# A minibinder against DEKNAAC103706: the interface, residue by residue

The surface this binder covers on DEKNAAC103706, a protein from the yeast order Saccharomycetales, is built around one exposed strand. Helices on either side add acidic, basic and aromatic side chains, and a nearby loop closes one end. The binder is a minibinder of 66 residues that lays its first helix and two strands over this patch. Everything described here, shapes and effects on binding alike, is a likely but unverified prediction from a structural model.

Target sequence: MSRWYAKTNNPDYKIFLTTEKLKGEEMIEFAKSPEAGDVVYFGGTTRNSFRDKEVVSLSYEAHKGMALKTLVSLADQCMAKFNTATDRKIHKIAIAHRLGRVPTMEESVIIAISTSHREEGWQSSSWLLDRIKERAEIWKQEEYSDGSESWKENEGSNVPK

Starting design: MTIELIAKVLKDVKSKAPYGNIMLELFEFKGKEYLTVQFLDDDNEVLSEVDYKLDDNGELVIVSES

This is the structural model for those sequences.
């Protein structure tokens, strides 16, 4: 199995982890909604340098069960932050994170959100991205062209609140 | 905007900015479709932006750059 979906019955969510290359068009097409005038996409890619070393890839590991639950919880919080009982500003949320080795120039994370207006699209996607980086149980290792490695962890993101 | 055009745009954007984070926004205004592409730095601040309009032939036409 190369794709692990979040356990949720919400038809407006598409949330998964995968070892396969991410496809932004899949996430954008899911996010489209007849009632939404805006779709915002964010694609995070591997940087090409760090401390005078060329980055050749990132490797990502996750506690899949915990990470998927956290991603759903963050999507729920995002919906609650922007929606009210009488005003639905966010319509659909798509989140995909790649695990394993991610070559440079390929996405490690994609977010797509559909909203009624542009302003909440930018605000919600920025909020969600920051929370994913802060709280998701996903961490990365950078591999450099000289064969050395450096782990960058999200341990600070374990602070609840 | 069709899924095929979106896929082509994403490919073209990555060829122009292979290493950076990308923010992309599709929106409709007065029955016309628009696309904004933002190229981001490591702090996700905007380095540059290209705005497109989808013309009647299904082609993206640049309407603004910054």
């Amino acid at each position: 199995m190369s794709r692990w979906y979040a356990k949720t019955n919400n038809p407006d969510y598409k949330i998964f982890l995968t070892t396969e290359k991410l496809k932004g068009e899949e996430m954008i097409e899911f996010a489209k909604s007849p009632e939404a005038g805006d779709v915002v996409y964010f694609g995070g890619t591997t940087r090409n340098s760090f401390r005078d070393k060329e980055v050749v890839s990132l490797s990502y590991e996750a506690h899949k069960g915990m990470a998927l639950k956290t991603l759903v919880s963050l999507a729920d919080q995002c919906m609650a932050k922007f929606n009210t009982a009488t005003d639905r500003k966010i319509h659909k949320i798509a989140i995909a994170h790649r695990l394993g080795r991610v070559p440079t120039m390929e996405e490690s994370v994609i977010i797509a959100i559909s909203t009624s207006h542009r302003e909440e699209g930018w605000q919600s996607s920025s909020w969600l991205l920051d929370r994913i980086k802060e709280r998701a149980e996903i961490w990365k290792q950078e591999e450099y062209s000289d064969g050395s490695e450096s782990w960058k962890e999200n341990e600070g993101s374990n602070v609840p609140k | 905007m069709t899924i095929e055009l979106i896929a082509k745009v994403l490919k073209d954007v990555k060829s122009k900015a292979p290493y950076g984070n990308i923010m992309l926004e599709l929106f409709e205004f007065k029955g016309k479709e628009y696309l904004t592409v933002q190229f981001l730095d490591d702090d996700n601040e905007v380095l540059s932006e290209v705005d497109y309009k989808l013309d009647d032939n299904g082609e993206l036409v640049i309407v603004s750059e910054s």

In the starting model, the binder's first strand runs alongside the target's strand, with backbone hydrogen bonds from I22, L24, L26 and E28 to the target's G43, Y41, V39 and G37. The binder's first helix lies over the target helix that holds G24, E25, I28 and E29. Both chains have an E25, so each mention says whose it is. The starting design is the first incumbent, and each step changes the incumbent of the moment.

## Around the helix end and the first strand

Step 1 is the mutation K14I. K14 sits on the binder's first helix, where its side chain forms a salt bridge with the target's E107 and a hydrogen bond to the backbone of M105. Following K14I, this binder is predicted to bind the target far less tightly, and the incumbent stays. The model finds no pose it can trust, so there are no new contacts to read. A likely reason is that isoleucine has no charge to offer E107.

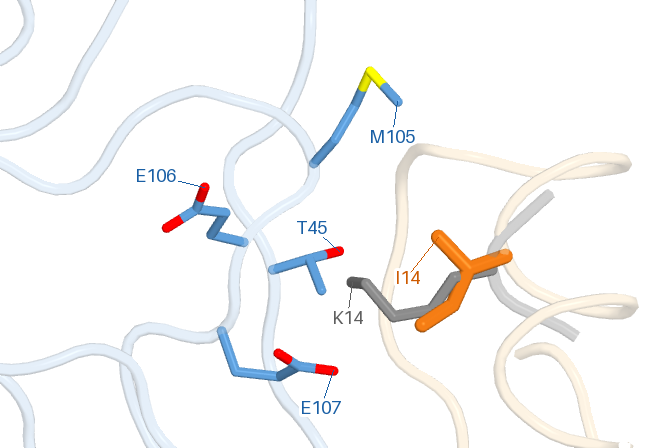
K14I, laid onto the earlier design's pose, with the old side chain in gray, the new one in orange and the target's T45, M105, E106 and E107 in blue. Here and below, any dashes link polar atoms that lie close in one sampled model; some don't hold up in repeat predictions, and the text doesn't count them.

Step 2 is F27L/E28L, at the end of the binder's first strand. F27 packs against the target's D38 and R118, while E28 contributes a backbone hydrogen bond with G37. Once F27L/E28L is in the sequence, predicted affinity is much lower, so neither mutation is kept. The new pose is too uncertain to interpret. Losing the aromatic ring of F27 may matter, but the two mutations arrive together and cannot be separated here.

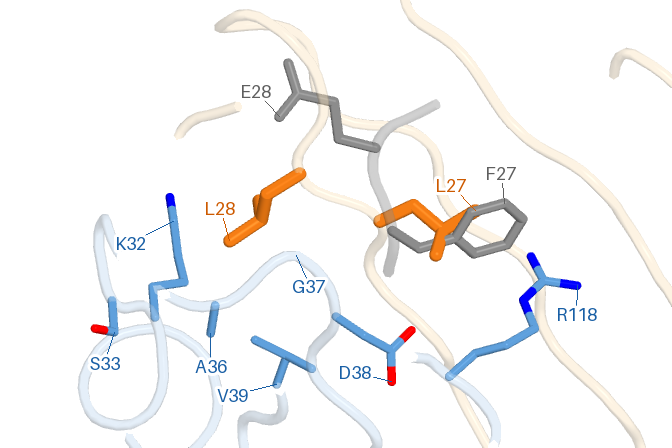
F27L/E28L beside the target's G37, D38, V39 and R118.

Step 3 is M23R. M23 lies on the binder's first strand and packs on the target's V40, F42 and W122. When you put M23R into the binder, predicted affinity for the target falls sharply, and the incumbent is unchanged. No dependable placement emerges for the arginine. Presumably a charged side chain suits this mostly greasy pocket poorly.

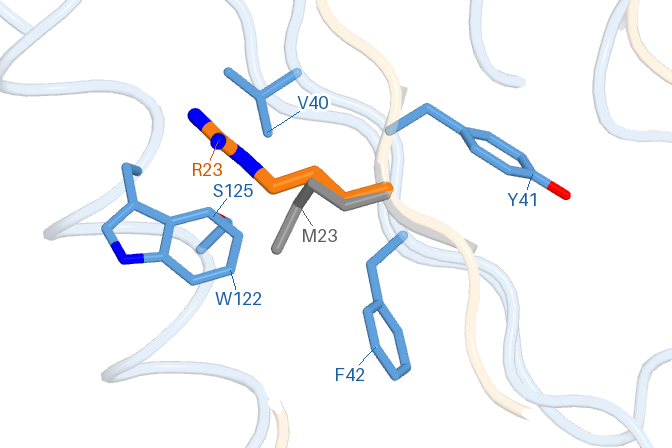
M23R among the target's V40, Y41, F42, W122 and S125.

Step 4 is K14A/N21D. K14 still holds its salt bridge with E107 and its bond to the backbone of M105. N21, in the loop before the first strand, packs on the target's F42, and its side chain hydrogen-bonds to the backbone of T45. Following K14A/N21D, this binder is expected to bind the target far less tightly, and both mutations are dropped. The model cannot settle on an arrangement. Alanine lacks the charge that meets E107, which probably hurts, but the share owed to N21D remains unknown.

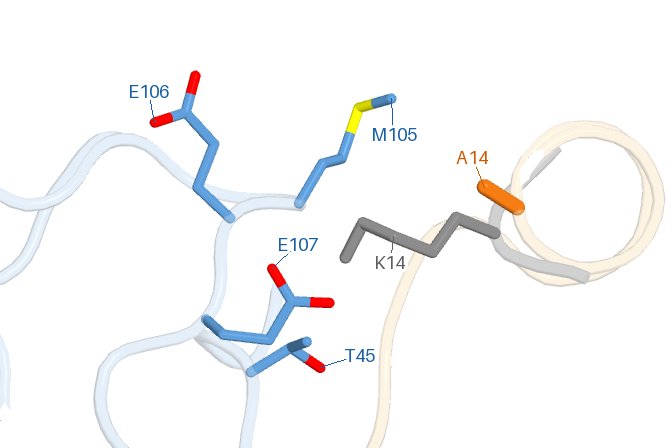
K14A, laid onto the earlier design's pose, near the target's T45, M105, E106 and E107.

## The strand facing R118 and W122

Step 5 is E25P. The binder's E25, on its first strand, makes a salt bridge with the target's R118 and a hydrogen bond to W122. It also packs on D38, V40 and R118, although D38 carries the same negative charge. Once E25P is in the sequence, predicted affinity is much lower, and E25 remains in the incumbent. The modelled interface is no longer reliable enough to describe. Proline brings no negative charge to answer R118, a likely part of the loss.

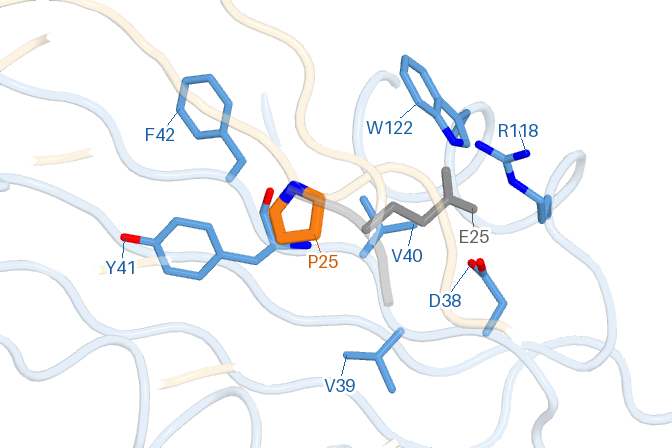
E25P, laid onto the earlier design's pose, with the target's D38, V40, R118 and W122 nearby.

Step 6 is Q38D. Q38 is on the binder's second strand, where it packs on the target's W122. When you put Q38D into the binder, predicted affinity for the target drops steeply, and the incumbent keeps its glutamine. The model gives no clear view of where the aspartate goes. Being shorter, it may cover less of the tryptophan's broad ring.

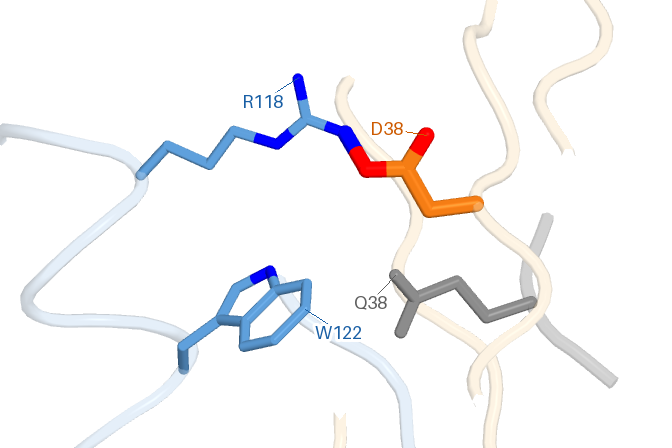
Q38D beside the target's R118 and W122.

Step 7 is E25D, back at the binder residue that bridges to R118, hydrogen-bonds to W122 and sits close to the like-charged D38. Following E25D, this binder is predicted to bind the target more tightly, and it becomes the incumbent. The aspartate keeps the salt bridge with R118 and the hydrogen bond to W122. It now packs on W122 as well as V40 and R118, and D38 is still close. Elsewhere, the binder's T36 gains a hydrogen bond to R118. The shorter acid may simply fit better here while preserving the needed charge.

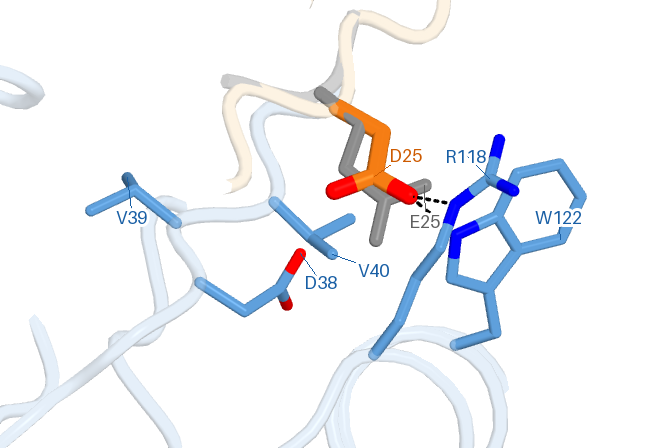
E25D with the target's D38, V40, R118 and W122.

Step 8 is L26S. L26, on the binder's first strand, packs on the target's I28, and its backbone bonds with that of V39. Once L26S is in the sequence, predicted affinity is much lower, and the mutation is not carried forward. The model offers no firm pose for the changed design. Serine is small and polar, so it is probably a weak partner for the oily side chain of I28.

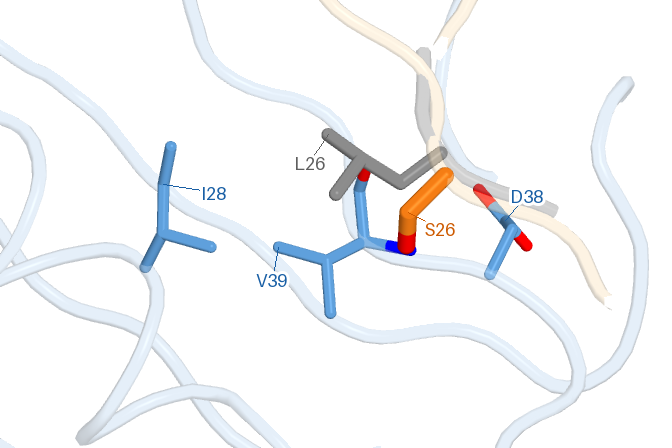
L26S near the target's I28, D38 and V39.

Step 9 is S15A/E28T. S15, on the binder's first helix, has no lasting contact with the target, while E28 has only its backbone hydrogen bond with G37. When you put S15A/E28T into the binder, predicted affinity for the target rises, and the pair joins the incumbent. A15 still has no steady contact, and T28 keeps the same backbone bond. The contacts therefore do not explain the gain, nor do they show which mutation brings it.

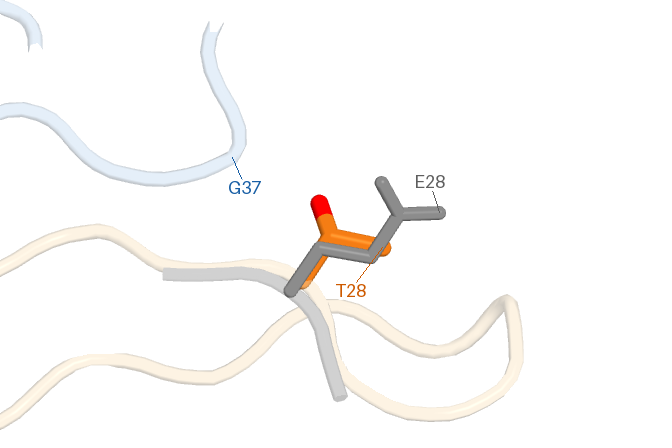
E28T beside the target's G37.

## The first helix and the F42 contact

Step 10 is L10Q. L10 is on the binder's first helix and packs on the target's G24, E25 and Y41. Following L10Q, this binder is predicted to bind the target far less tightly, and L10 is retained. The glutamine makes only slight contact with G24, E25, Y41 and E107. A7 stops packing on the target's E25, T28 loses its backbone bond with G37, and N44 leaves F42. New packing by M23 on F42, D25 on D38 and T36 on W122 does not appear to make up for this. A polar side chain is likely a poor substitute for leucine's greasy contact with Y41.

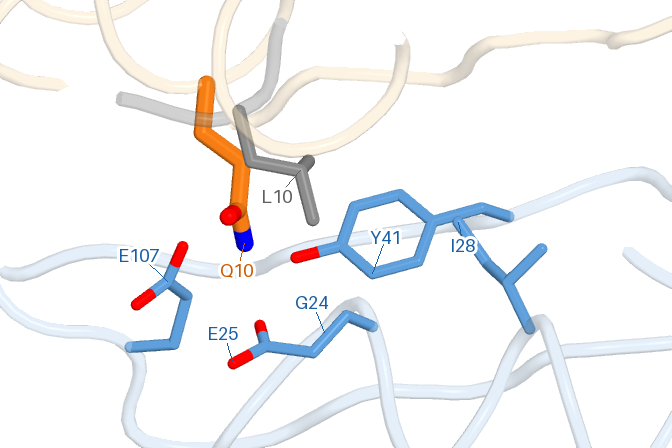
L10Q with the target's G24, E25, I28, Y41 and E107.

Step 11 is K14Q. In the current incumbent, K14 has a salt bridge with the target's E107 and a hydrogen bond to T45. Once K14Q is in the sequence, predicted affinity is much lower, and the lysine stays. The glutamine packs on M105 instead, and both former interactions disappear. D25 also comes into packing contact with D38. Glutamine is polar but neutral, so the missing charge opposite E107 is a plausible cause.

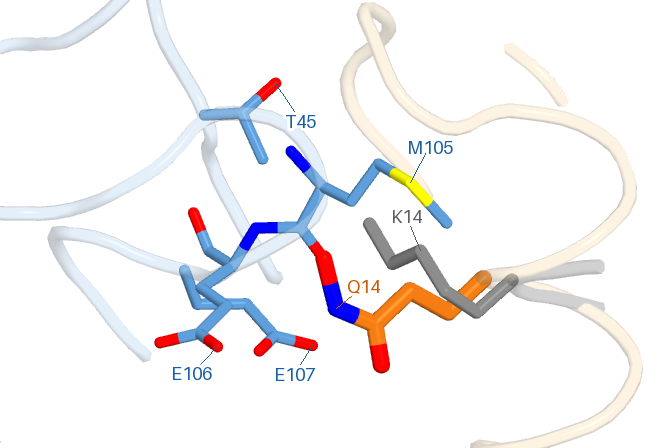
K14Q near the target's T45, M105, E106 and E107.

Step 12 is K14I again, now in the improved background, where K14 bonds to T45 and pairs with E107. When you put K14I into the binder, predicted affinity for the target falls by a large margin, and the incumbent does not change. Once more, the pose is too unsure to yield contacts. An uncharged side chain cannot replace the pairing with E107, which fits the result.

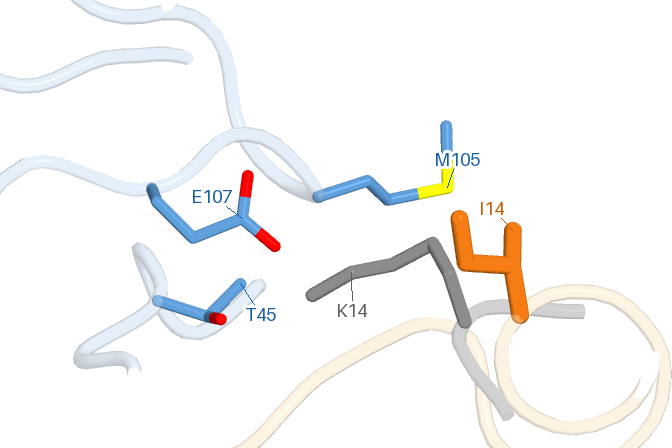
K14I, laid onto the earlier design's pose, beside the target's T45, M105 and E107.

Step 13 is L40A. L40 is on the binder's second strand and packs on the target's F42. Following L40A, this binder is expected to bind the target far less tightly, and L40 is kept. The alanine makes no lasting contact with the target. N44 also loses its packing on F42, and M23 loses its packing on V40. Alanine is probably too small to fill the space beside F42.

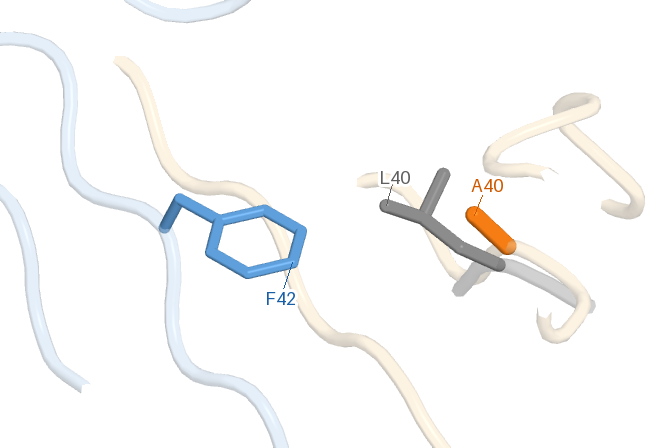
L40A beside the target's F42.

## The start of the helix, over E25 and E29

Step 14 is I3K. I3, near the start of the binder's first helix, packs on the target's E25 and E29. Once I3K is in the sequence, predicted affinity is higher, and this design becomes the incumbent. The lysine touches the same two residues. L10 moves its packing from E25 to I28, and M23 adds contacts with F42 and S125, while T28 loses its backbone bond with G37. A positive charge near two glutamates is a reasonable explanation, though the model shows no distinct salt bridge.

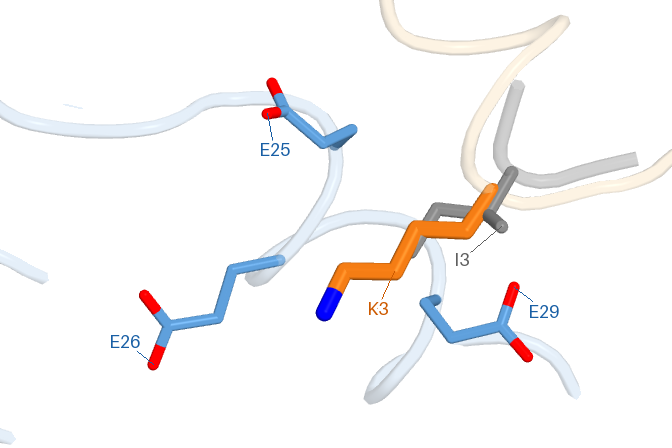
I3K over the target's E25, E26 and E29.

Step 15 is I22L. I22 starts the binder's first strand, and its listed contact is a backbone hydrogen bond with G43. When you put I22L into the binder, predicted affinity for the target holds about level, and the incumbent keeps its isoleucine. The backbone bond survives, while Y19 loses its packing on R47. The two side chains are similarly oily, which may be why the swap matters little.

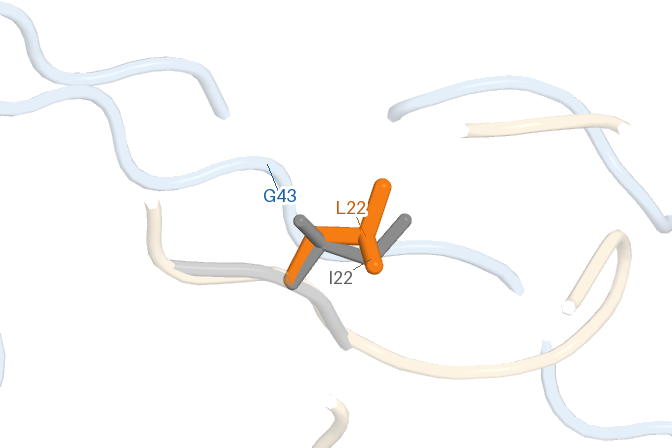
I22L near the target's G43.

Step 16 is K3L, which replaces the lysine now packing on the target's E25 and E29. Following K3L, this binder is predicted to bind the target far less tightly, and K3 remains. The leucine packs on E25 alone. L10 exchanges I28 for E25, T28 regains its backbone bond with G37, M23 loses S125 and D25 loses its packing on D38. Leucine has no charge to set against the glutamates, a likely drawback.

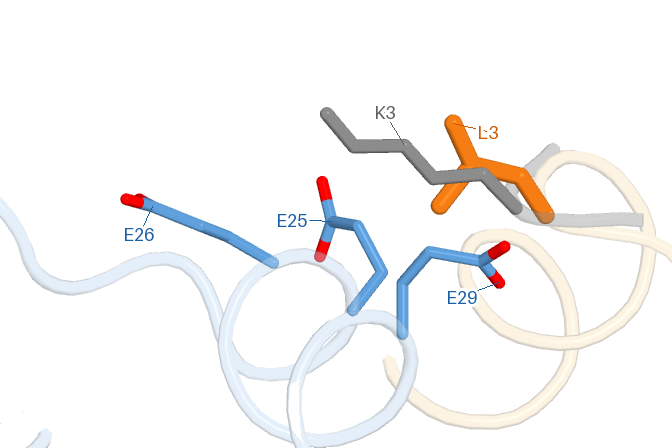
K3L over the target's E25, E26 and E29.

Step 17 is L10N/K14R. L10 packs on the target's G24, I28 and Y41. K14 pairs with E107, packs on M105, and hydrogen-bonds to T45 and to the backbone of M105. Once L10N/K14R is in the sequence, predicted affinity is much lower, and neither mutation is adopted. N10 has no steady contact, and R14 only grazes G43, T45 and E107. T2 gains a hydrogen bond to K32, but M1 loses its backbone bond there, A7 leaves E25 and N44 leaves F42. The polar asparagine probably suits the greasy site poorly, though the effect of K14R alone cannot be judged.

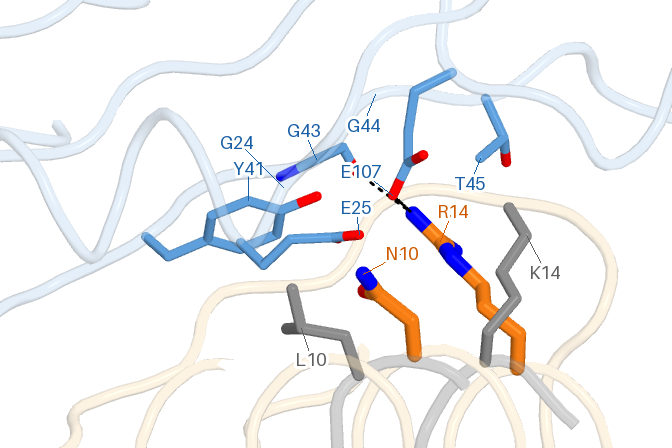
L10N/K14R with the target's G24, E25, Y41, T45 and E107.

Step 18 is I6K/I22H. I6, on the binder's first helix, packs on the target's E25 and I28, and I22 has its backbone bond with G43. When you put I6K/I22H into the binder, predicted affinity for the target falls heavily, and the incumbent stands. K6 gains a salt bridge with E29 and still packs on I28, but it loses E25 and sits near the like-charged K32. H22 keeps the backbone bond and packs on G43. K14 packs on E107, while M1 loses its backbone bond to K32. Crowding of positive charge near K32 may contribute, but the two mutations are not separated.

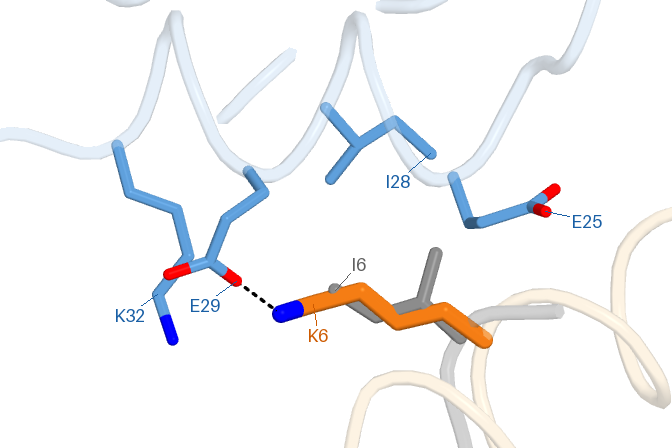
I6K among the target's E25, I28, E29 and K32.

## The whole surface

The best design overall is the one reached at step 14. It carries I3K, S15A, E25D and E28T, and its predicted affinity is far higher than that of the starting design.

Final design: MTKELIAKVLKDVKAKAPYGNIMLDLFTFKGKEYLTVQFLDDDNEVLSEVDYKLDDNGELVIVSES

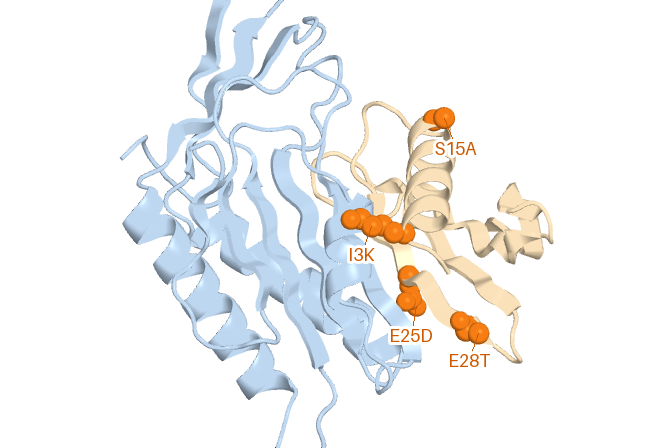
The whole final complex, with the target in pale blue, the binder in pale orange and the side chains that differ from the start as orange spheres.

For this target, the predictions favor a binder that matches charge at the edges and keeps oily side chains over the middle. At position 14, they favor lysine facing E107. Isoleucine and glutamine each do much worse alone, while alanine and arginine are seen only alongside other mutations. At position 25, they favor a short acid facing R118: aspartate improves on glutamate, and proline fares badly. At position 3, lysine over the target's E25 and E29 is preferred to isoleucine or leucine.

Between these charged sites, the predictions favor leucine at 10, 26 and 40 and methionine at 23, near I28, Y41, V40 and F42. Polar replacements at 10 and 26, a charged one at 23 and a small one at 40 are best avoided. Glutamine at 38 is favored over aspartate beside W122. Position 22 seems to accept leucine as readily as isoleucine, and histidine there is not tested alone.

Some lessons stay open. Keeping F27 and I6 is the cautious choice, but each is changed only together with another residue. T28 and A15 are acceptable as a pair, without a clear reason in the contacts.